# Designing a nanobody against FliT

The target is the flagellar protein FliT from *Pseudomonas*.

Target sequence: MSLAIQRIDEAREAMATALDNQDWDAIGPLDIACRLYIDEAMQEQPRNDYALRLSLEELLSFYGKLIYASRMQRNELAKKATRVKRSQKAANVYKLFG

Starting nanobody, numbered sequentially along the chain: QVQLVESGGGMVQPGGSLRLSCAASGFTFSSYRMSWVRRAPGKGPEWVSTIRAATGYTDYADSVKGRFTISRDNAKNTLYLQMNSLKPEDTALYYCAKGASEDLSKSGYWGQGTQVTVSS

Structure prediction before any mutation:
């Protein structure tokens, strides 16, 4: 098994763990590392195209999940910010009576 | 919290069949390779089989090829092992493992195991 292909699989699963833990800060560096491992795997001689294709297919499937999760996270932050603004507005209005 | 719960073990005569199940929770099951690992009495762990996440590609230890079939149902978060033509040497505690490879040092979580006993 190619070391680069093994590292692609490990990076994908590390990103999946980061996502499960809501550790968004960890995902960026892992994504960068994963892209470098793909470049390394593409340059290997001999190259195991079958194994690389399998790893890339699973990586692409994971990025679909990551994009979906990113959209859900952004929507929840927007909802939370709206609730905070409404709470602060009520508190600010109440202060005008005091 | 990751949980892996194996079931389906039991006693069976040589040549018999069993189907093991592993119920997974606490993680995004469909994102991980999953494996079966077994530990025979008095021996260290032995990798049995792995199934990849999205592609469903399967791989097997030589000792079980043609007799065992790994499968998964990502909608039910369940991993399966169909064991046919069982032999006494298949007697072991069978574990479900998250994050698969023949390199057992890379597996992060194992369940508690389900006992399979093959005897006359």
């Amino acid at each position: 098994m190619s070391l680069a292909i093994q590292r692609i699989d490990e990076a994908r699963e590390a990103m999946a763990t980061a996502l499960d833990n809501q550790d968004w800060d960890a995902i960026g560096p892992l994504d960068i590392a994963c892209r470098l491992y793909i470049d390394e795997a593409m340059q290997e001689q001999p190259r195991n195209d079958y194994a690389l294709r399998l790893s890339l297919e699973e990586l692409l499937s994971f990025y679909g999940k990551l994009i979906y999760a990113s959209r859900m996270q952004r929507n929840e932050l927007a909802k939370k910010a709206t609730r905070v603004k409404r709470s602060q507005k009520a508190a600010n209005v109440y202060k005008l009576f005091g | 919290q990751v949980q892996l719960v194996e079931s389906g073990g039991g006693m069976v005569q040589p040549g018999g069949s069993l189907r093991l199940s592993c119920a997974a929770s606490g993680f995004t099951f469909s994102s991980y390779r999953m494996s079966w690992v077994r530990r025979a009495p008095g021996k260290g762990p032995e990798w049995v089989s792995t199934i990849r996440a999205a592609t469903g590609y399967t791989d097997y230890a030589d000792s079980v090829k043609g007799r065992f079939t790994i499968s998964r149902d990502n909608a039910k978060n369940t991993l399966y092992l169909q064991m046919n033509s069982l032999k006494p040497e298949d007697t072991a505690l069978y574990y479900c493992a998250k994050g698969a490879s023949e390199d057992l040092s890379k597996s992060g979580y194992w369940g508690q195991g389900t006992q399979v006993t093959v005897s006359s």

All structures and binding effects described here are computed predictions, not measurements.

## Step 1: Y32N + R52N

Suppose someone swaps in Y32N + R52N. Is that a predicted upgrade for binding?

Result: No, a downgrade, so the starting design stays.

In the binder's CDR1 loop, Tyr32 lies against target Glu13 and Ala16 and hydrogen-bonds to Thr17 and Asp20. In CDR2, Arg52 forms salt bridges with target Asp9 and Glu58. Short, neutral asparagines probably replace neither well. The variant cannot be placed reliably, and either mutation could be responsible.

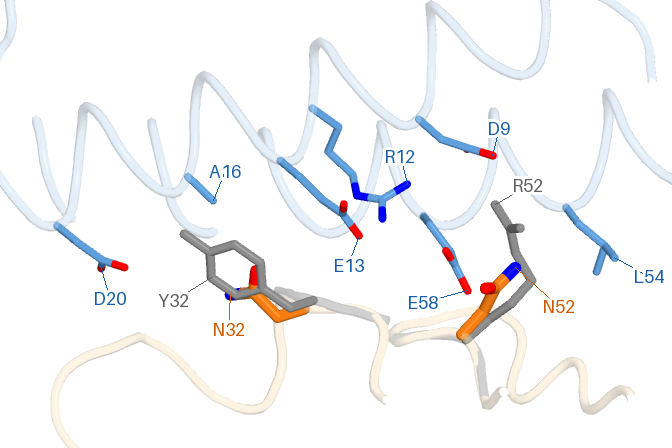
Y32N + R52N overlaid on the earlier pose near target Asp9, Glu13 and Glu58, with old side chains gray, new ones orange and target residues blue. These views use one predicted model apiece and draw its polar contacts as dashes; the description keeps to bonds found in a majority of the models.

## Step 2: S31E

Is predicted binding impaired by S31E?

Result: No, it is preserved, though the mutation is not kept.

Binder Ser31 hydrogen-bonds to target Lys65; glutamate makes a salt bridge there and touches target Ala16. However, binder Ser30 and Tyr32 lose hydrogen bonds to target Lys65 and Asp20, respectively, which may cancel the gain.

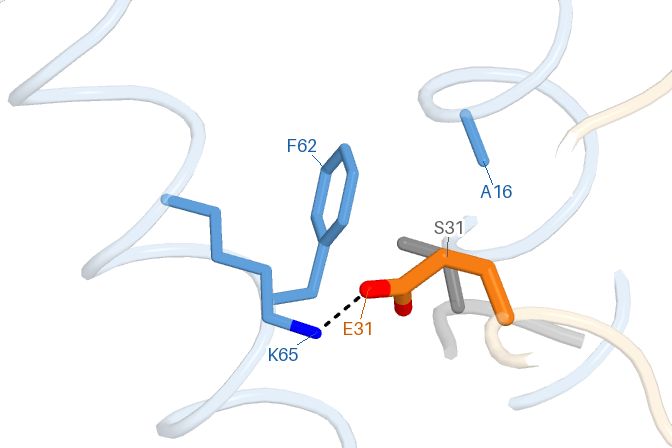
S31E beside target Ala16, Phe62 and Lys65.

## Step 3: Y32V + A54R

Does Y32V + A54R outperform the best design so far in modelled binding?

Result: No, it underperforms badly and is dropped.

No dependable complex emerges. Valine lacks the ring and hydroxyl of binder Tyr32, while arginine adds bulk and charge where binder Ala54 meets target Glu58. Their effects cannot be separated.

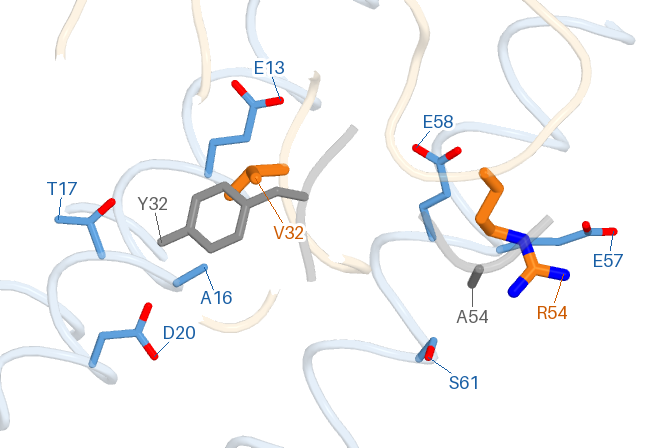
Y32V + A54R near target Glu13, Ala16 and Glu58.

## Step 4: R33K

True or false: R33K is predicted to strengthen binding.

Result: False; it is essentially unchanged, and arginine stays.

Binder Arg33 forms salt bridges with target Asp9 and Glu13. Lysine loses these but keeps the backbone hydrogen bond to Glu13 and rests against it. Binder Ser30 and Ser31 also lose hydrogen bonds to target Lys65. The contacts do not explain why this costs so little.

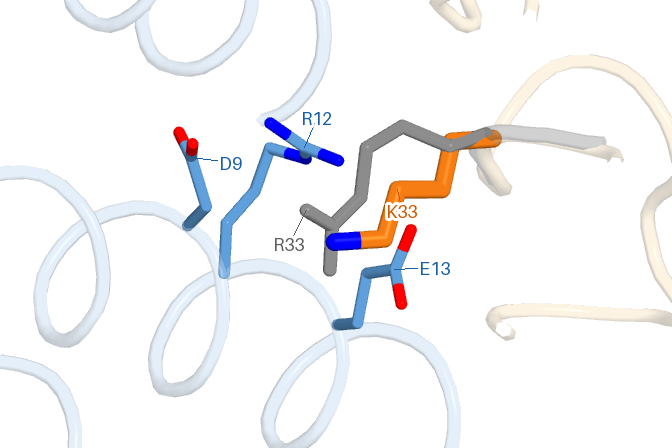
R33K beside target Asp9, Arg12 and Glu13.

## Step 5: Y32K

Give a verdict on Y32K: tighter, looser or the same predicted binding?

Result: Much looser, so tyrosine stays.

Replacing binder Tyr32 alone is enough to leave the nanobody without a convincing placement. A flexible, charged chain seems a poor substitute for a ring over target Glu13 and Ala16, despite the acidic surroundings.

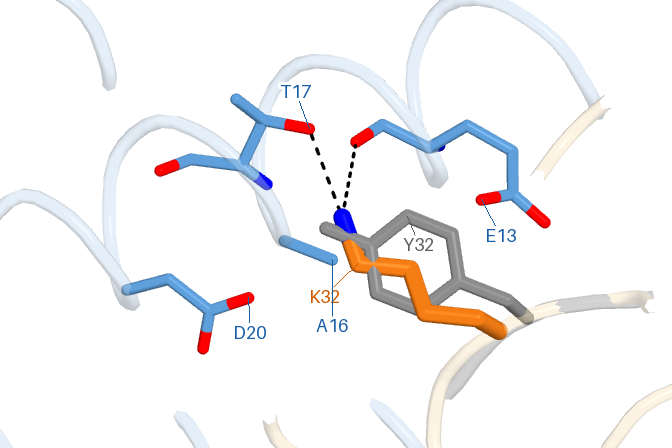
Y32K beside target Glu13, Ala16, Thr17 and Asp20.

## Step 6: A54F

Is the nanobody expected to bind worse after A54F?

Result: No, better, and A54F is carried forward.

Binder Ala54 reaches only target Glu58, whereas phenylalanine also lies against Ser61, Phe62 and Lys65. Covering more of this helix plausibly outweighs the backbone hydrogen bonds lost at binder positions 30 and 54.

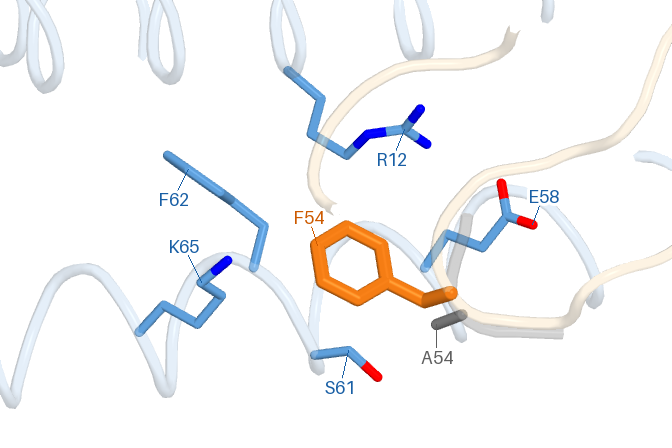
A54F beside target Glu58, Ser61, Phe62 and Lys65.

## Step 7: S31F + K106R

Suppose S31F + K106R goes in next. Would modelled binding get an upgrade?

Result: No, a downgrade; neither mutation is kept.

The nanobody docks differently. Its position 31 trades a hydrogen bond with target Lys65 for packing against Ala11, Ala14 and Leu30. Position 106, in CDR3, moves from near target Arg7 to Asp20, Asn21 and Gln22. Neither mutation can be blamed individually.

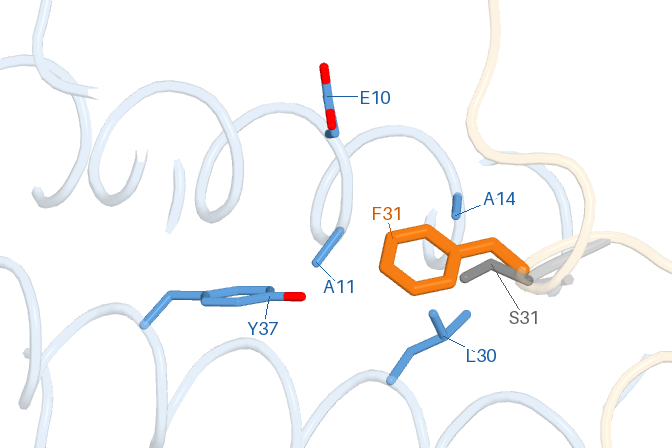
S31F near target Ala11, Ala14 and Leu30, with the earlier binder superimposed.

## Step 8: R33D + Y57W

Does R33D + Y57W impair computed binding?

Result: Yes, severely, and both are discarded.

The variant has no trustworthy structure on the target. Aspartate may be repelled by target Asp9 and Glu13, the partners of binder Arg33. Tryptophan may also fit poorly where binder Tyr57 meets target Tyr50 and Leu54.

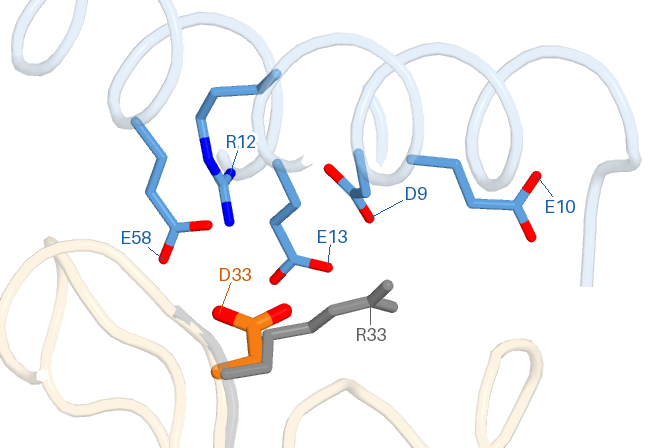
R33D overlaid on the earlier pose near target Asp9, Arg12 and Glu13.

## Step 9: R52M + Y57F

Is R52M + Y57F predicted to outperform the best design so far?

Result: No, it falls far short and is dropped.

No reliable binding arrangement appears. Methionine cannot reproduce the salt bridges from binder Arg52 to target Asp9 and Glu58. That is a plausible cause, but removing the hydroxyl of binder Tyr57 could contribute.

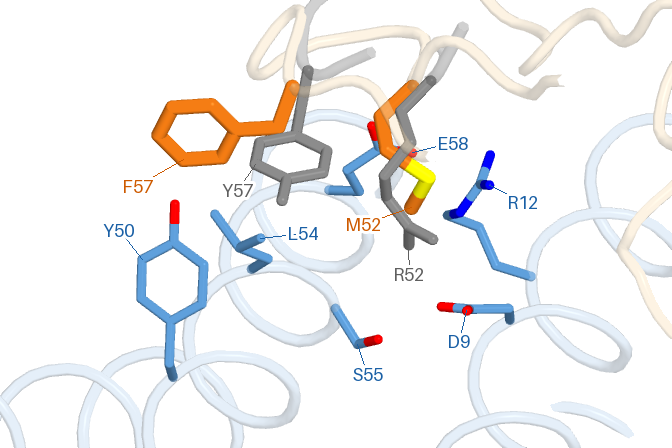
R52M + Y57F near target Asp9, Tyr50, Leu54 and Glu58.

## Step 10: Y32F

True or false: Y32F strengthens predicted binding.

Result: True, it improves, and Y32F joins A54F.

The binder's ring still covers target Glu13 and Ala16 and now leans on Thr17, while hydrogen bonds to Thr17 and Asp20 disappear. The ring appears to be what matters; the hydroxyl's bonds may not repay the cost of shedding water.

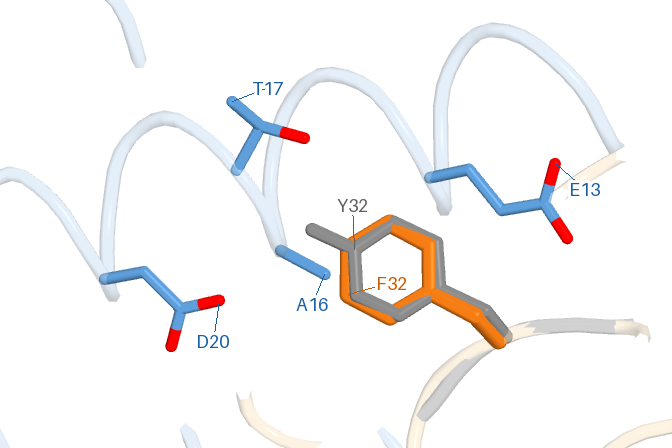
Y32F beside target Glu13, Ala16, Thr17 and Asp20.

## Step 11: F32R + T55K

What is the verdict on F32R + T55K: tighter, looser or unchanged in the model?

Result: Looser, so neither is kept.

Binder Arg32 replaces the ring and forms salt bridges with target Glu13 and Asp20, but binder Arg33 loses its bridge to Glu13, and Arg52 its bridge to target Asp9. Binder Lys55 gives up threonine's contacts with target Leu54, Glu57 and Glu58. The new charge pairs apparently cannot cover these losses.

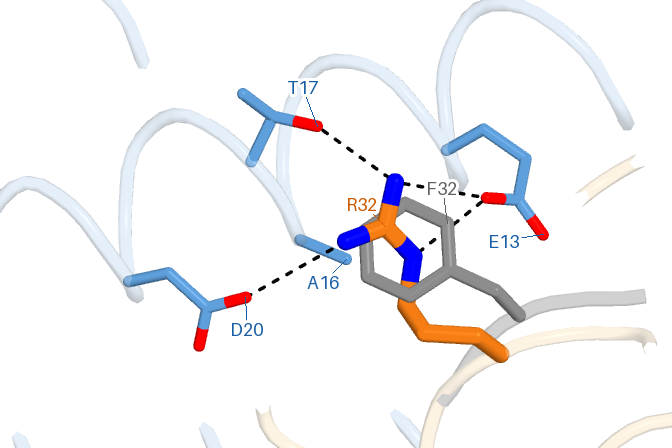
F32R beside target Glu13, Ala16, Thr17 and Asp20.

## Step 12: S31D + F32L

Does S31D + F32L make a worse predicted binder than the best design so far?

Result: Yes, far worse, and both are dropped.

Binder Leu32 touches target Glu13 but loses the ring's contacts with Ala16 and Thr17. Binder Asp31 turns a hydrogen bond with target Lys65 into a salt bridge, yet sits near target Asp20. Lost packing and charge repulsion may both contribute.

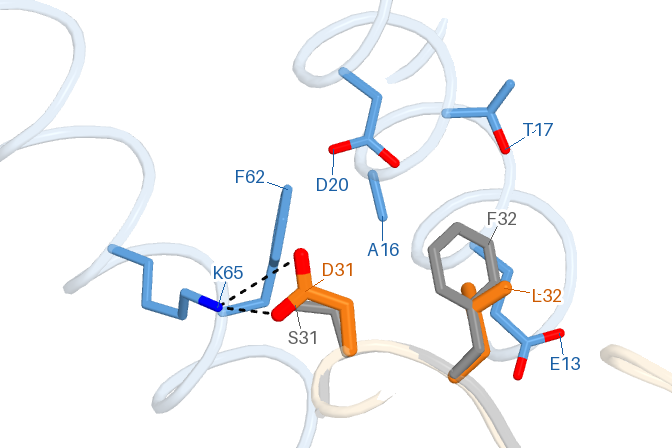
S31D + F32L near target Glu13, Ala16, Asp20 and Lys65.

## Step 13: K106L

Suppose someone swaps in K106L. Is an upgrade in binding expected?

Result: No, more of a wash, so lysine stays.

Binder Lys106 rests against target Glu10, while leucine finds no lasting partner. Binder Arg52 also loses its salt bridge to target Glu58. Position 106 seems to contribute little.

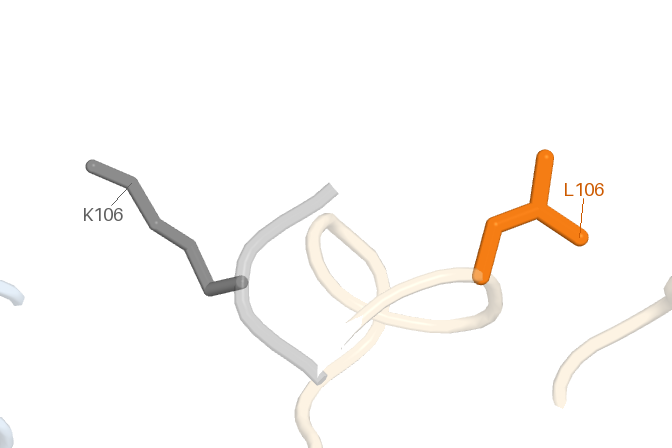
K106L with the earlier binder superimposed and no target residue close enough to draw.

## Step 14: S31Y + A100V

Is modelled binding impaired by S31Y + A100V?

Result: Not at all; it is enhanced, and both are carried forward.

Binder Tyr31 packs against target Ala16, Phe62 and Lys65, while binder positions 30 and 31 lose hydrogen bonds to Lys65. Binder position 100 makes no consistent target contact before or after. Tyrosine's packing is the likelier explanation, but an indirect effect of valine remains possible.

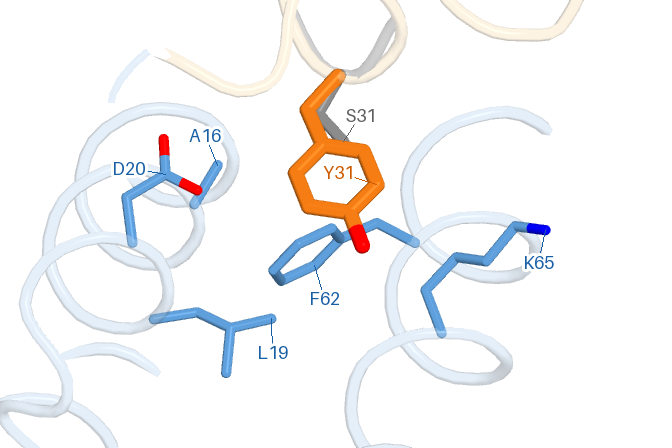
S31Y beside target Ala16, Phe62 and Lys65.

## Step 15: F54D

Does F54D outperform the best design so far in computed binding?

Result: No, it underperforms by a wide margin, and phenylalanine stays.

Binder Phe54 covers target Glu58, Ser61 and Phe62. Asp54 instead hydrogen-bonds to Ser61, makes a backbone hydrogen bond with Glu58 and pairs with target Lys65. Neighbouring binder residues gain backbone hydrogen bonds too, yet these polar contacts seem worth less than burying a ring.

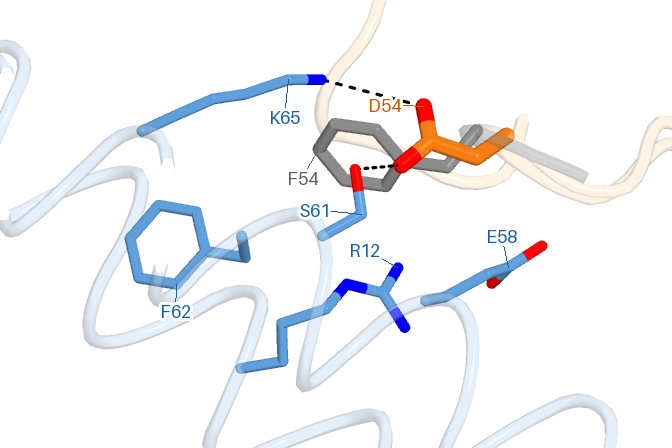
F54D beside target Glu58, Ser61, Phe62 and Lys65.

## Step 16: F27Y + Y31F

True or false: F27Y + Y31F is expected to strengthen binding.

Result: False; predicted binding weakens, and neither is kept.

The nanobody sits differently. Its position 31 leaves target Ala16, Phe62 and Lys65 for a patch including Ala11, Ala14, Leu30 and Tyr37. Its position 27 grazes target Glu10 instead of Asp20. Binder Phe31 reaches this patch in step 7 too, suggesting that it encourages the shift, though it is never tested alone.

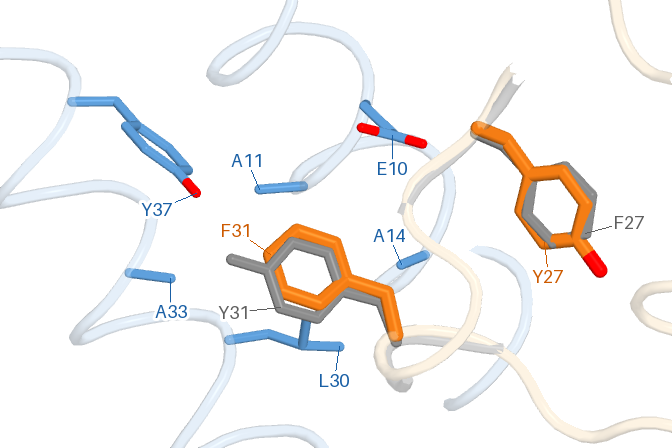
F27Y + Y31F near target Glu10, Ala14, Leu30 and Tyr37, with the earlier binder superimposed.

## The final design: S31Y + Y32F + A54F + A100V

The overall best design comes from step 14. It is predicted to bind far better than the start, with a confidently modelled interface.

Final sequence: QVQLVESGGGMVQPGGSLRLSCAASGFTFSYFRMSWVRRAPGKGPEWVSTIRAFTGYTDYADSVKGRFTISRDNAKNTLYLQMNSLKPEDTALYYCAKGVSEDLSKSGYWGQGTQVTVSS

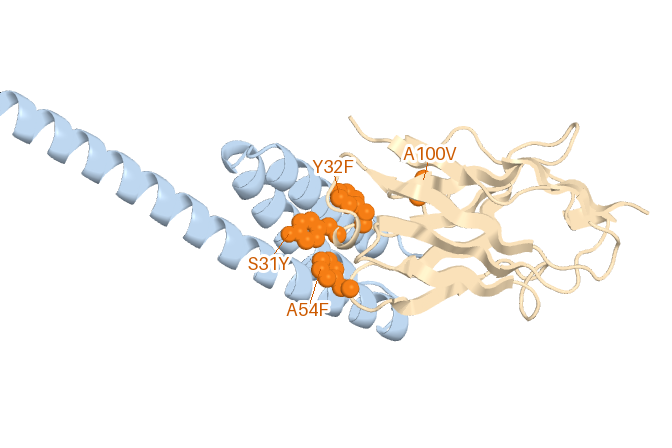
The whole complex, with FliT pale blue, the nanobody pale orange and the side chains of S31Y + Y32F + A54F + A100V as orange spheres.

## What FliT wants from a binder

The predictions favor aromatic rings against the target's helices: binder Phe32 on target Glu13 and Ala16, and binder Phe54 on target Glu58, Ser61 and Phe62. Single mutations support both. Binder Tyr31 probably helps too, spanning target Ala16, Phe62 and Lys65.

They also appear to favor positive charge at binder positions 33 and 52, facing target Asp9, Glu13 and Glu58; lysine serves about as well as arginine at 33. Binder Thr28 and Thr55 supply hydrogen bonds and Tyr57 adds packing, though none is tested alone.

The predictions argue against lysine at binder position 32 and aspartate at 54. Less directly, paired mutations warn against other non-aromatic residues at 32, phenylalanine at 31, and removing the positive charge at 33 or 52. Avoid trading a well-packed ring for a salt bridge on this surface.